# An antibody Fv against a nucleotidyltransferase family protein

A glutamate sits in a loop just past a helix, with an arginine from another helix nearby. This mixed-charge site belongs to the target, a nucleotidyltransferase family protein from Hyphomicrobiales.

Target sequence: MRRDEVIARLKQAEPALRARGIRRAAVFGSVARGDNRPDSDIDILVEFEPGSEGSIYDYIRLKEYVASLFEGPVDVIDRDALKPHLRAPAARDTVYAF

Starting Fv: VH: QVQLQESGPGLVAPSQSLSITCTVSGFSLTRYNVNWVRQPPGKGLEWLGMIKYDGSTVYNSALKSRLSISKDNSKSQVFLKMNSLHTDDTARYYCARRANQGLAYWGQGTTLTVSS VL: DIVLTQSPASLSASVGETVTITCRASGNLFGFLAWYQQKQGKSPQLLVYSASNLEDGVPSRFSGSGSGTQYSLKINSLQPEDFGSYYCQHSEAFIITFGGGTKLEIK

The predicted pose of the binder on its target:
Amino acid sequence: MRRDEVIARLKQAEPALRARGIRRAAVFGSVARGDNRPDSDIDILVEFEPGSEGSIYDYIRLKEYVASLFEGPVDVIDRDALKPHLRAPAARDTVYAF
Amino acid sequence: QVQLQESGPGLVAPSQSLSITCTVSGFSLTRYNVNWVRQPPGKGLEWLGMIKYDGSTVYNSALKSRLSISKDNSKSQVFLKMNSLHTDDTARYYCARRANQGLAYWGQGTTLTVSS
Amino acid sequence: DIVLTQSPASLSASVGETVTITCRASGNLFGFLAWYQQKQGKSPQLLVYSASNLEDGVPSRFSGSGSGTQYSLKINSLQPEDFGSYYCQHSEAFIITFGGGTKLEIK
């Protein structure tokens, strides 16, 4: 998928994602840079509302919901689960949908 | 050039097992999910389940105890197995693939008749 | 699970008429609704995805609309090839649900 298609799909899903405690969603990696191959995985970054902690089950279901918005392999990453030294490099290659 | 084609036994007896094969071309089973849908004569569409690119499965909860979906990525084949057949399982069986948030690609379907 | 209720279950209309088919949901679909056409003896064909986007090759006399729990498919100026069955469909977390269908017959 191209970057614009990924962004459009995240924007369409914004109300549903916010209802599930996601305040921001973005694409990153090769799709965000525009240098992806047709078989590249789609990398999605999510940020949760403060205080929207849930069980591990709730977190797994949320990642699965986000993955279900796309065709094929999708990697869904919680920004707050990134180690601090990885957050700035990830931000440089990130295009936010909302 | 995306194509899906179903093949199956046509006629089976009640209480037996069904096995239907979906052969795909124009895309890789390691990158796309495949869905199974059935339609009883004169009735609507019923989703049965899917197999994801990674081999994991999701089933219609009403049929889960009788269904098994598997695949062979190297042969480009997806398999639907259903046990303990009833006459109510008589239907046309389709495999389908998503694009753009809808099932854009369908096989022509194969008819299963469950008759004593 | 989301339940989709289509209305009417069947509809008779003449060539040149405009018809509207509705799909009501038991919960918010957030615009993730598709419409399919199925002609007698054929596989379903995707007409509309994401509530209002026409699939490539679908005539512009078809249009989808709606939000929340209420969605519609409108067919302007019916043609002979438009008669058949129509289904709405939603997916959420890989679970797929179809509406019960609407049969559109020639009057």
């Amino acid at each position: 998928m191209r970057r614009d298609e990924v962004i459009a799909r995240l924007k369409q899903a914004e109300p549903a994602l916010r209802a599930r405690g996601i305040r921001r969603a973005a694409v990153f990696g090769s799709v965000a840079r525009g240098d992806n191959r047709p078989d590249s995985d789609i990398d999605i970054l999510v940020e949760f509302e403060p205080g929207s902690e849930g069980s591990i089950y709730d977190y797994i279901r949320l990642k699965e919901y986000v993955a279900s918005l796309f065709e094929g392999p999708v990697d869904v990453i919680d920004r707050d689960a990134l180690k601090p030294h990885l957050r700035a490099p990830a931000a440089r290659d990130t295009v936010y949908a909302f | 050039q995306v194509q899906l084609q179903e093949s199956g036994p046509g006629l089976v007896a009640p209480s037996q097992s069904l096995s239907i094969t979906c052969t795909v071309s124009g895309f890789s089973l390691t990158r796309y999910n495949v869905n199974w849908v059935r339609q009883p004569p004169g009735k609507g569409l019923e989703w049965l389940g899917m197999i994801k690119y990674d081999g994991s499965t999701v089933y219609n909860s009403a049929l889960k105890s009788r269904l098994s979906i598997s695949k062979d990525n190297s042969k480009s084949q997806v398999f639907l197995k259903m046990n303990s057949l009833h006459t109510d399982d008589t239907a046309r069986y389709y495999c389908a693939r998503r694009a753009n948030q809808g099932l854009a690609y369908w096989g022509q379907g194969t008819t299963l008749t469950v008759s004593s | 699970d989301i339940v989709l209720t289509q209305s009417p279950a069947s509809l008779s209309a003449s060539v040149g008429e405009t018809v509207t088919i509705t799909c009501r949901a038991s919960g918010n679909l957030f615009g993730f609704l598709a419409w399919y056409q199925q002609k007698q003896g054929k596989s379903p064909q995707l007409l509309v995805y994401s509530a209002s986007n026409l699939e490539d090759g679908v005539p512009s006399r078809f249009s989808g609309s709606g939000s929340g729990t209420q969605y519609s498919l409108k067919i302007n100026s019916l043609q002979p090839e438009d008669f058949g069955s129509y289904y709405c469909q939603h997916s959420e977390a890989f679970i797929i649900t179809f509406g019960g269908g609407t049969k559109l017959e020639i009057k």

Every structure and every effect on binding here is computed, a judgment of a modelled interface rather than a measurement. Binder residues are labelled heavy or light and numbered sequentially along each chain; all other residues are the target's. Each mutant is built on the current lead and compared with it.

## Heavy CDR3 and light CDR1

Is heavy R98K/A99K predicted to strengthen or weaken the complex? It strengthens it, and the mutant becomes the current lead. Heavy Arg98 forms a salt bridge with Glu71 and a hydrogen bond to the Ser68 backbone, but lies near the like charge of Arg9. Lysine keeps only the packing against Glu71, which heavy position 99 grazes before and after. Less repulsion or extra positive charge near Glu71 may help, but neither substitution is isolated.

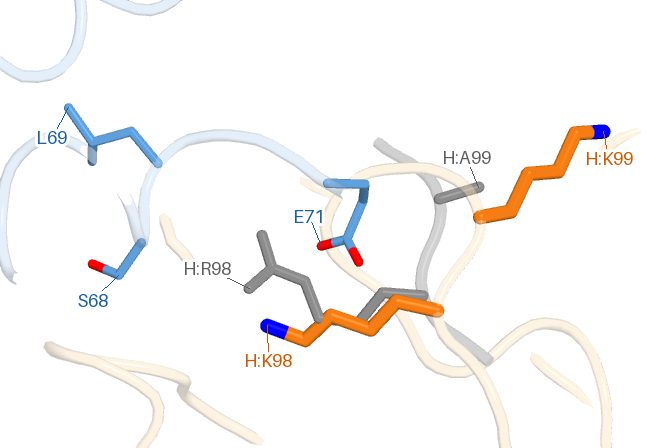
Heavy R98K/A99K near Ser68, Leu69 and Glu71, with old side chains gray, new ones orange and target residues blue. Dashes in these pictures mark polar contacts in a single prediction; the description keeps to bonds found in a majority of the models.

Is light F32R expected to compromise recognition? Yes, severely. Light Phe32 rests against Gln12, Ala13 and Leu69, and with arginine the model finds no reliable pose. A charged group probably suits this largely nonpolar patch poorly.

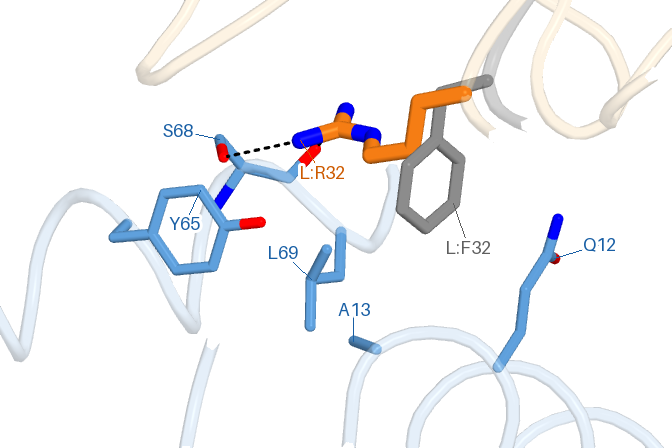
Light F32R with Gln12, Ala13 and Leu69.

How does predicted binding shift, if at all, with light F32W? It shifts downward. Tryptophan keeps the same neighbours and adds a hydrogen bond to Tyr65, so the contacts do not explain the loss. Perhaps the larger ring fits less comfortably; phenylalanine stays.

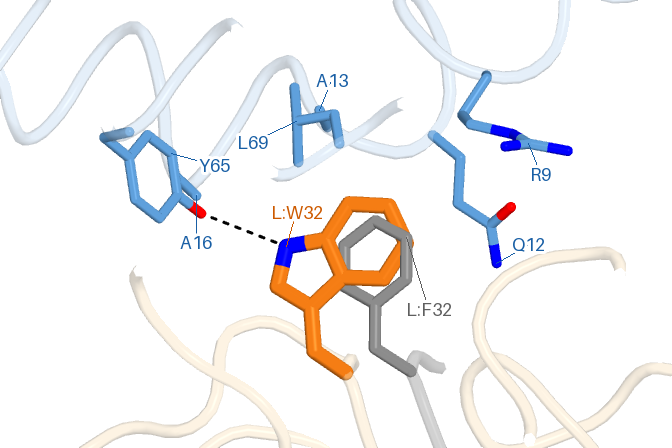
Light F32W among Gln12, Ala13, Tyr65 and Leu69.

## Heavy CDR2 and the surrounding loops

Is the Fv predicted to bind better with heavy N33Q/K52P? No, worse. The salt bridge from heavy Lys52 to Glu64 disappears, as does the faint contact of heavy Asn33 with Glu71. Proline may also distort the loop, though either substitution could be responsible.

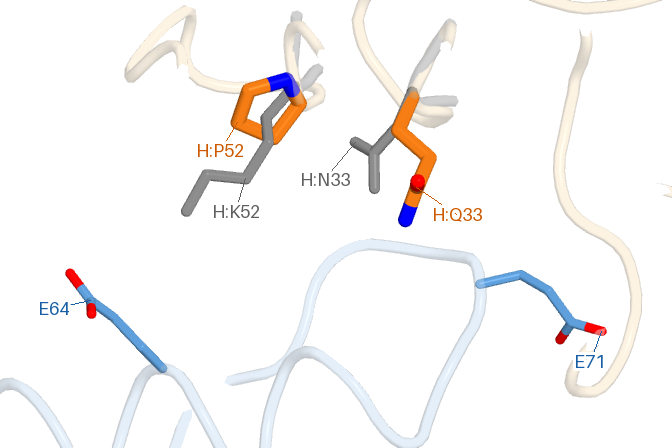
Heavy N33Q/K52P with Glu64 and Glu71.

Does heavy Y53T strengthen or weaken the modelled complex? It weakens it. Heavy Tyr53 covers Gly72 and Pro73, whereas threonine reaches only Gly72. Heavy Arg31 also loses its hold on Asp41 and Pro73. A broad ring seems to suit this surface, as aromatics often stack well on proline.

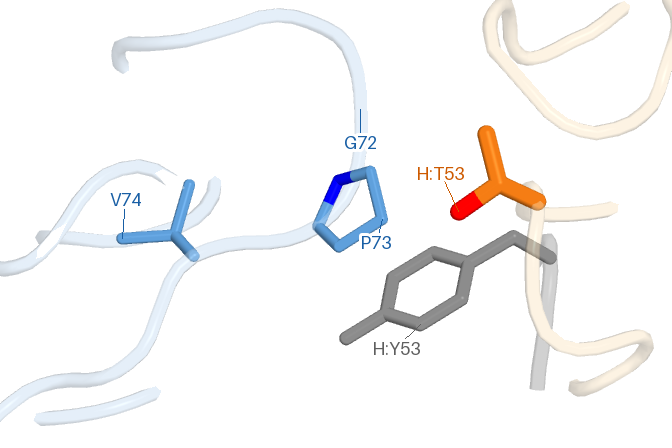
Heavy Y53T beside Gly72, Pro73 and Val74.

Does heavy T30D with light F30Y/F94Q compromise predicted recognition? Yes, badly, leaving no trustworthy pose. Heavy Thr30 only brushes Pro73, but light Phe30 lies on Pro15 and Ala16, and light Phe94 on Glu64, Ala67 and Ser68. Making both of those side chains more polar may spoil their packing, although the blame cannot be divided.

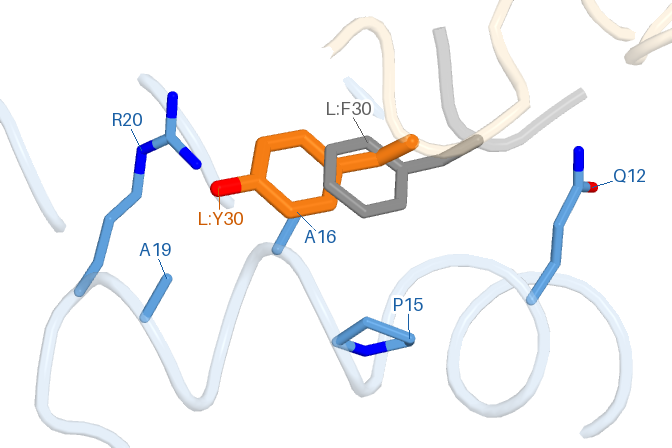
Light F30Y near Gln12, Pro15 and Ala16.

## The tip of heavy CDR3

Which way is binding expected to move with heavy Q101L? Upward, and this mutant becomes the current lead. Glutamine leans on Arg9, while leucine reaches both Arg9 and Leu69. The backbones of heavy Leu101 and Asn100 now hydrogen-bond to Glu71, and that of light Ala93 to Ser68. Leucine probably fits between Leu69 and the aliphatic stem of Arg9, settling the loop.

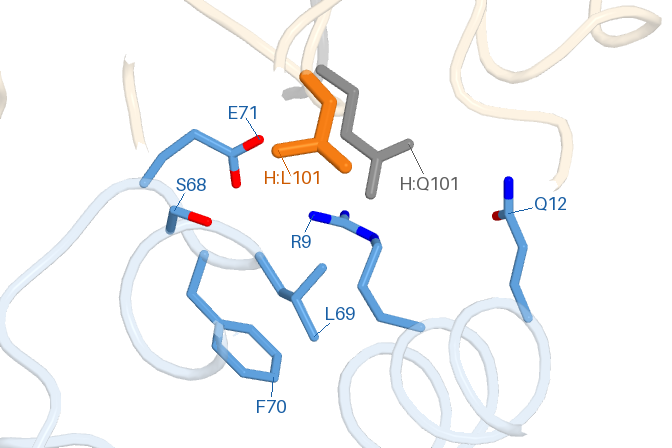
Heavy Q101L with Arg9, Leu69 and Glu71.

Is binding predicted to improve with heavy N100H/L101M and light S50A? No, it is far worse. Methionine still meets Arg9 and Leu69, but heavy positions 100 and 101 lose their backbone bonds to Glu71, and light Ala93 loses its bond to Ser68. Light position 50 skims Gln12 either way. Nonpolar contact alone seems insufficient without the right loop geometry.

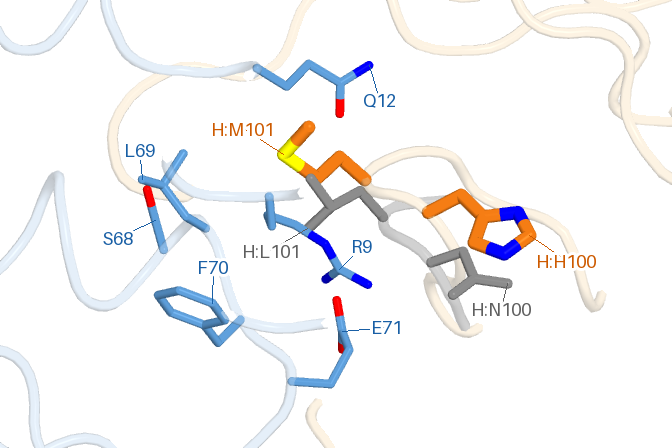
Heavy N100H/L101M with Arg9, Leu69 and Glu71.

Should we expect heavy N100K/L101Y to strengthen or weaken the complex? It weakens it greatly, and no dependable pose emerges. Both residues that bond to Glu71 through their backbones are replaced. Lysine might be repelled by Arg9, and tyrosine might crowd the space leucine fills.

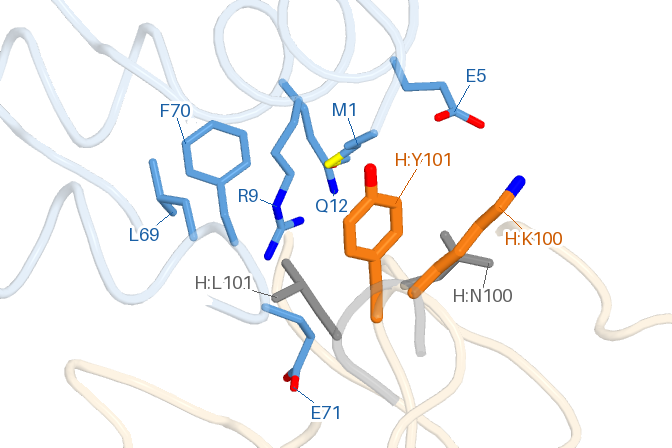
Heavy N100K/L101Y near Arg9, Leu69 and Glu71.

Is recognition predicted to suffer with heavy R31S/N100T? Yes, heavily; the model cannot place the Fv with confidence. In the current lead, heavy Arg31 bonds to the Pro38 backbone and lies against Asp39, while heavy Asn100 holds Glu71. Serine probably falls short of that acidic loop, and branched threonine could reshape heavy CDR3.

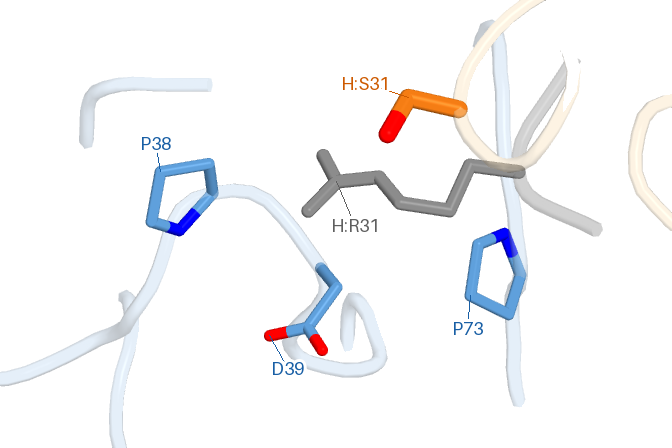
Heavy R31S with Pro38, Asp39 and Pro73.

How does computed binding shift with heavy L101V and light E92D/F94D? It falls sharply. Valine keeps Arg9 but loses Leu69, and the loop's backbone bonds to Glu71 vanish. Light Asp92 retains the salt bridge to Arg20 but leaves Tyr65, and light Asp94 hardly reaches Ser68. All three side chains are smaller, suggesting that lost packing contributes.

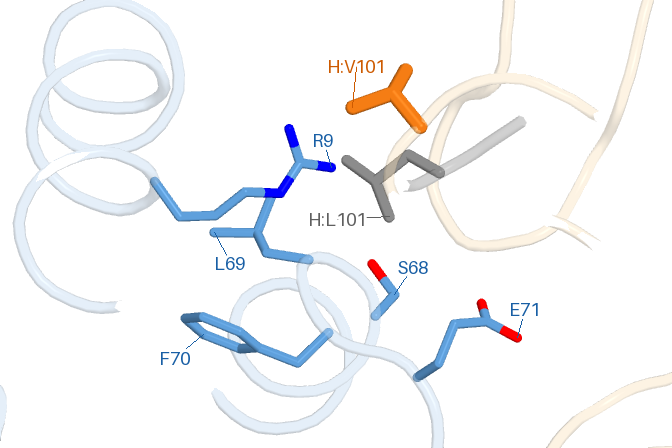
Heavy L101V with Arg9, Leu69 and Glu71.

## Around Glu71 and the Pro15 helix

Does the model favor binding with heavy K98R? No, it is about the same, so lysine stays. Lysine now only grazes Glu71, whereas arginine forms a salt bridge with it and bonds to the Ser68 and Phe70 backbones. Those bonds may merely repay the cost of taking polar groups out of water. The tie also hints that heavy Lys99 drove the earlier gain, though the background has since changed.

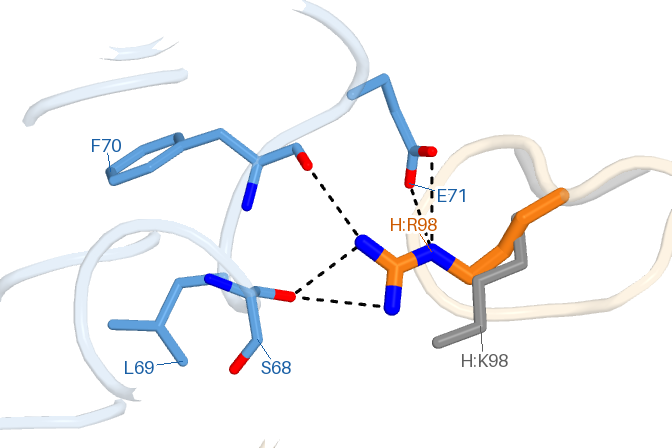
Heavy K98R with Ser68, Phe70 and Glu71.

Is heavy Y32R predicted to strengthen or weaken the complex? It strengthens it, giving a new current lead. Tyrosine only brushes Glu71, and arginine makes similarly faint contact with Glu71, Gly72 and Pro73. That explains little; longer-range attraction to this acidic region is a plausible reason.

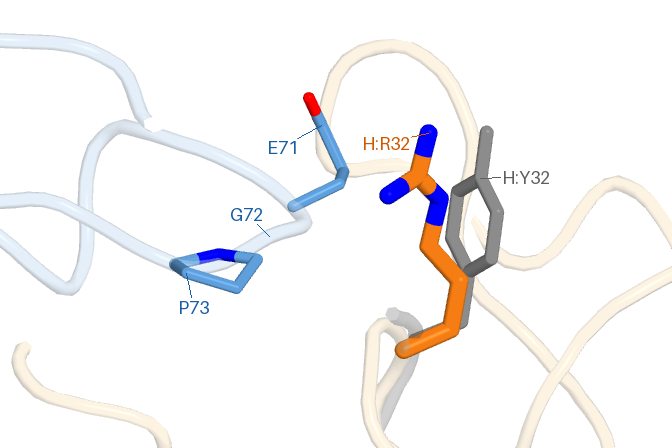
Heavy Y32R beside Glu71, Gly72 and Pro73.

Does heavy S56K/K98R with light F30M compromise modelled recognition? No, recognition improves, and all three substitutions enter the current lead. Light Met30 keeps the backbone bond to Gln12 and the packing on Pro15 and Ala16, and adds Ala13, perhaps because a flexible chain follows the helix closely. Heavy Arg98 regains its bonds to Ser68, Phe70 and Glu71, while heavy position 56 has no lasting contact before or after. Heavy Arg32 settles against Glu71 and light Phe32 against Arg9, though light Glu92 loses its salt bridge to Arg20. The credit belongs to the combination.

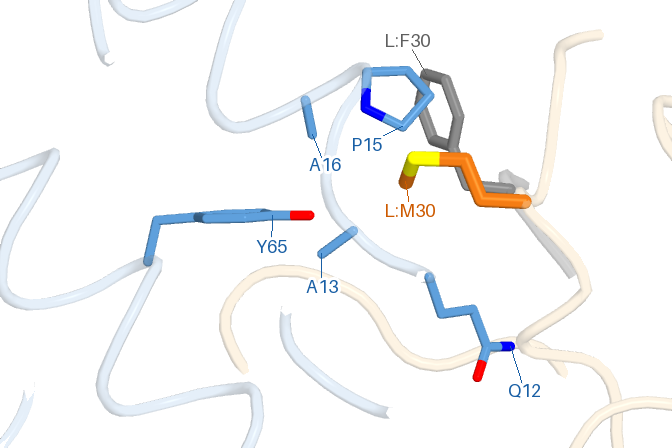
Light F30M with Gln12, Ala13, Pro15 and Ala16.

## Glu64 and the flanks of the site

Is any shift in binding predicted with heavy K52R and light N53S? Essentially none, and neither is kept. Heavy Lys52 by now hardly reaches Glu64, and arginine restores the salt bridge. Light position 53 stays clear of the target. This ion pair may simply be worth little in competition with water.

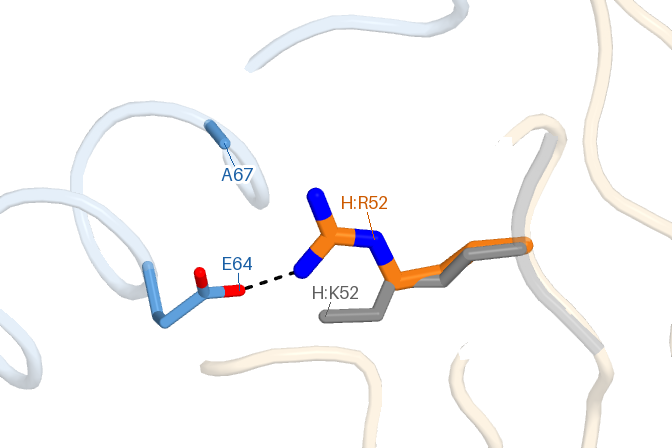
Heavy K52R with Glu64 and Ala67.

Is the Fv expected to bind better with heavy N33H and light N53S? No, about the same, so the current lead stands. Histidine presses against Glu71 where asparagine only grazes it, and light Ser53 again makes no lasting contact. Light Glu92 and Ala93 gain contacts with Tyr65, but these additions apparently bring no net benefit.

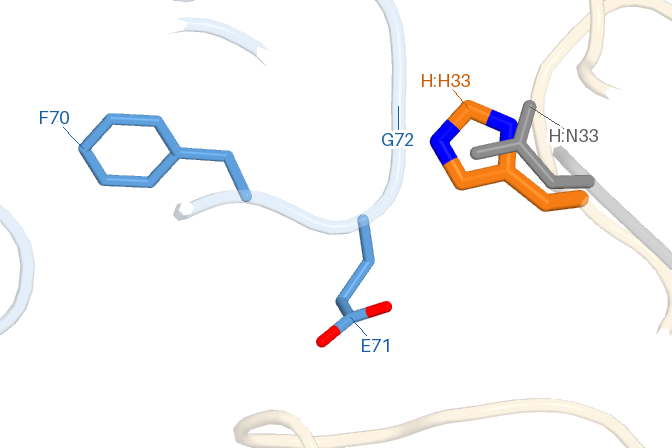
Heavy N33H near Phe70, Glu71 and Gly72.

Does heavy R31Q with light S50Y/F94E strengthen or weaken the predicted complex? It weakens it drastically, with no credible pose. Glutamine cannot replace the salt bridge from heavy Arg31 to Asp41. Glutamate puts a negative charge where light Phe94 covers Ala67 and Ser68, close to Glu64, and tyrosine adds bulk where light Ser50 skims Gln12. Any of these could contribute.

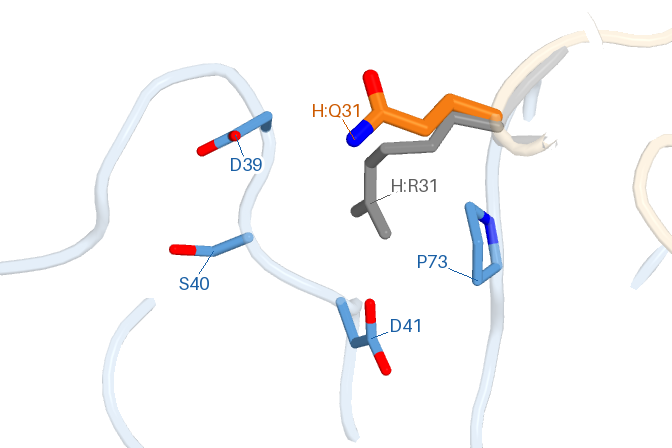
Heavy R31Q, laid onto the earlier design's pose, with Asp39, Asp41 and Pro73.

Is heavy R98L with light M30F/A93G predicted to compromise recognition? Yes, it does. Leucine forfeits arginine's bonds to Ser68, Phe70 and Glu71, and light Phe30 loses Ala13, while light Gly93 keeps the backbone bond to Ser68. Heavy Leu101 and light Phe32 both slip off Arg9, although light Glu92 regains Arg20. Lost charge and looser packing may both count.

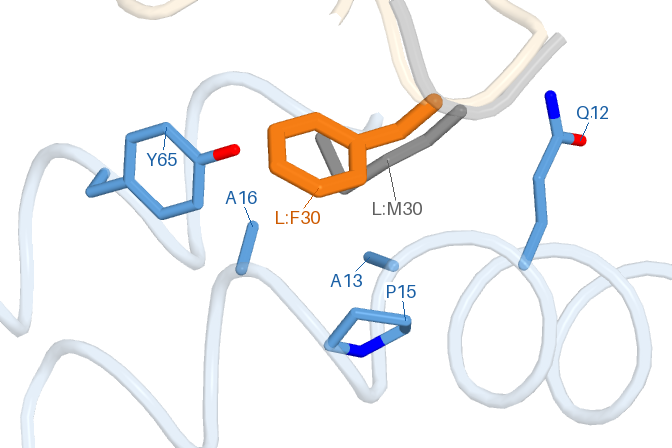
Light M30F with Gln12, Ala13, Pro15 and Ala16.

## What this target wants

The best design carries heavy Y32R/S56K/A99K/Q101L and light F30M, with heavy position 98 back at its original arginine. Its modelled interface is confident, and it is predicted to bind far better than the starting Fv.

Final Fv: VH: QVQLQESGPGLVAPSQSLSITCTVSGFSLTRRNVNWVRQPPGKGLEWLGMIKYDGKTVYNSALKSRLSISKDNSKSQVFLKMNSLHTDDTARYYCARRKNLGLAYWGQGTTLTVSS VL: DIVLTQSPASLSASVGETVTITCRASGNLMGFLAWYQQKQGKSPQLLVYSASNLEDGVPSRFSGSGSGTQYSLKINSLQPEDFGSYYCQHSEAFIITFGGGTKLEIK

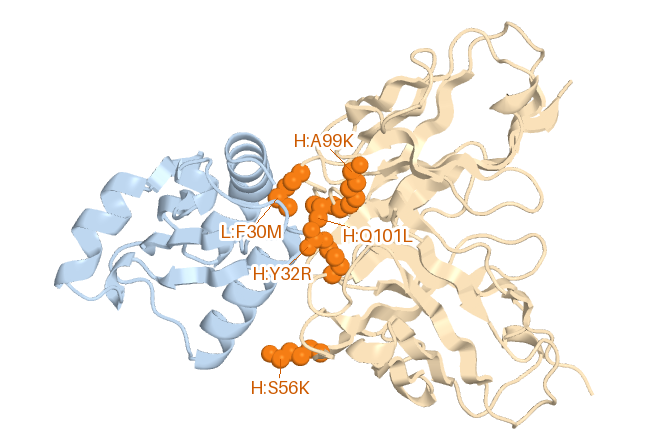
The whole final complex, with the target pale blue, the binder pale orange and side chains that differ from the start as orange spheres.

The predictions favor positive charge on the heavy chain facing Asp39, Asp41 and Glu71: arginine at 31 and 32, and arginine or lysine at 98. The lysines at heavy 56 and 99 arrive only in combinations, so their value is uncertain. At the loop tip, the predictions favor heavy Asn100 and Leu101, with their backbones bonded to Glu71 and the leucine against Arg9 and Leu69.

Around these, the model prefers fitted packing: heavy Tyr53 over Gly72 and Pro73, light Phe32 on Gln12, Ala13 and Leu69, and light Phe94 on Ala67 and Ser68. Light Met30, along Ala13, Pro15 and Ala16, belongs to the best combination.

The predictions argue against arginine or tryptophan at light 32 and threonine at heavy 53. On evidence from combined substitutions, they also discourage polar residues at light 94 and replacing heavy Arg31, Asn100 or Leu101. An added salt bridge or hydrogen bond does not by itself predict tighter binding here.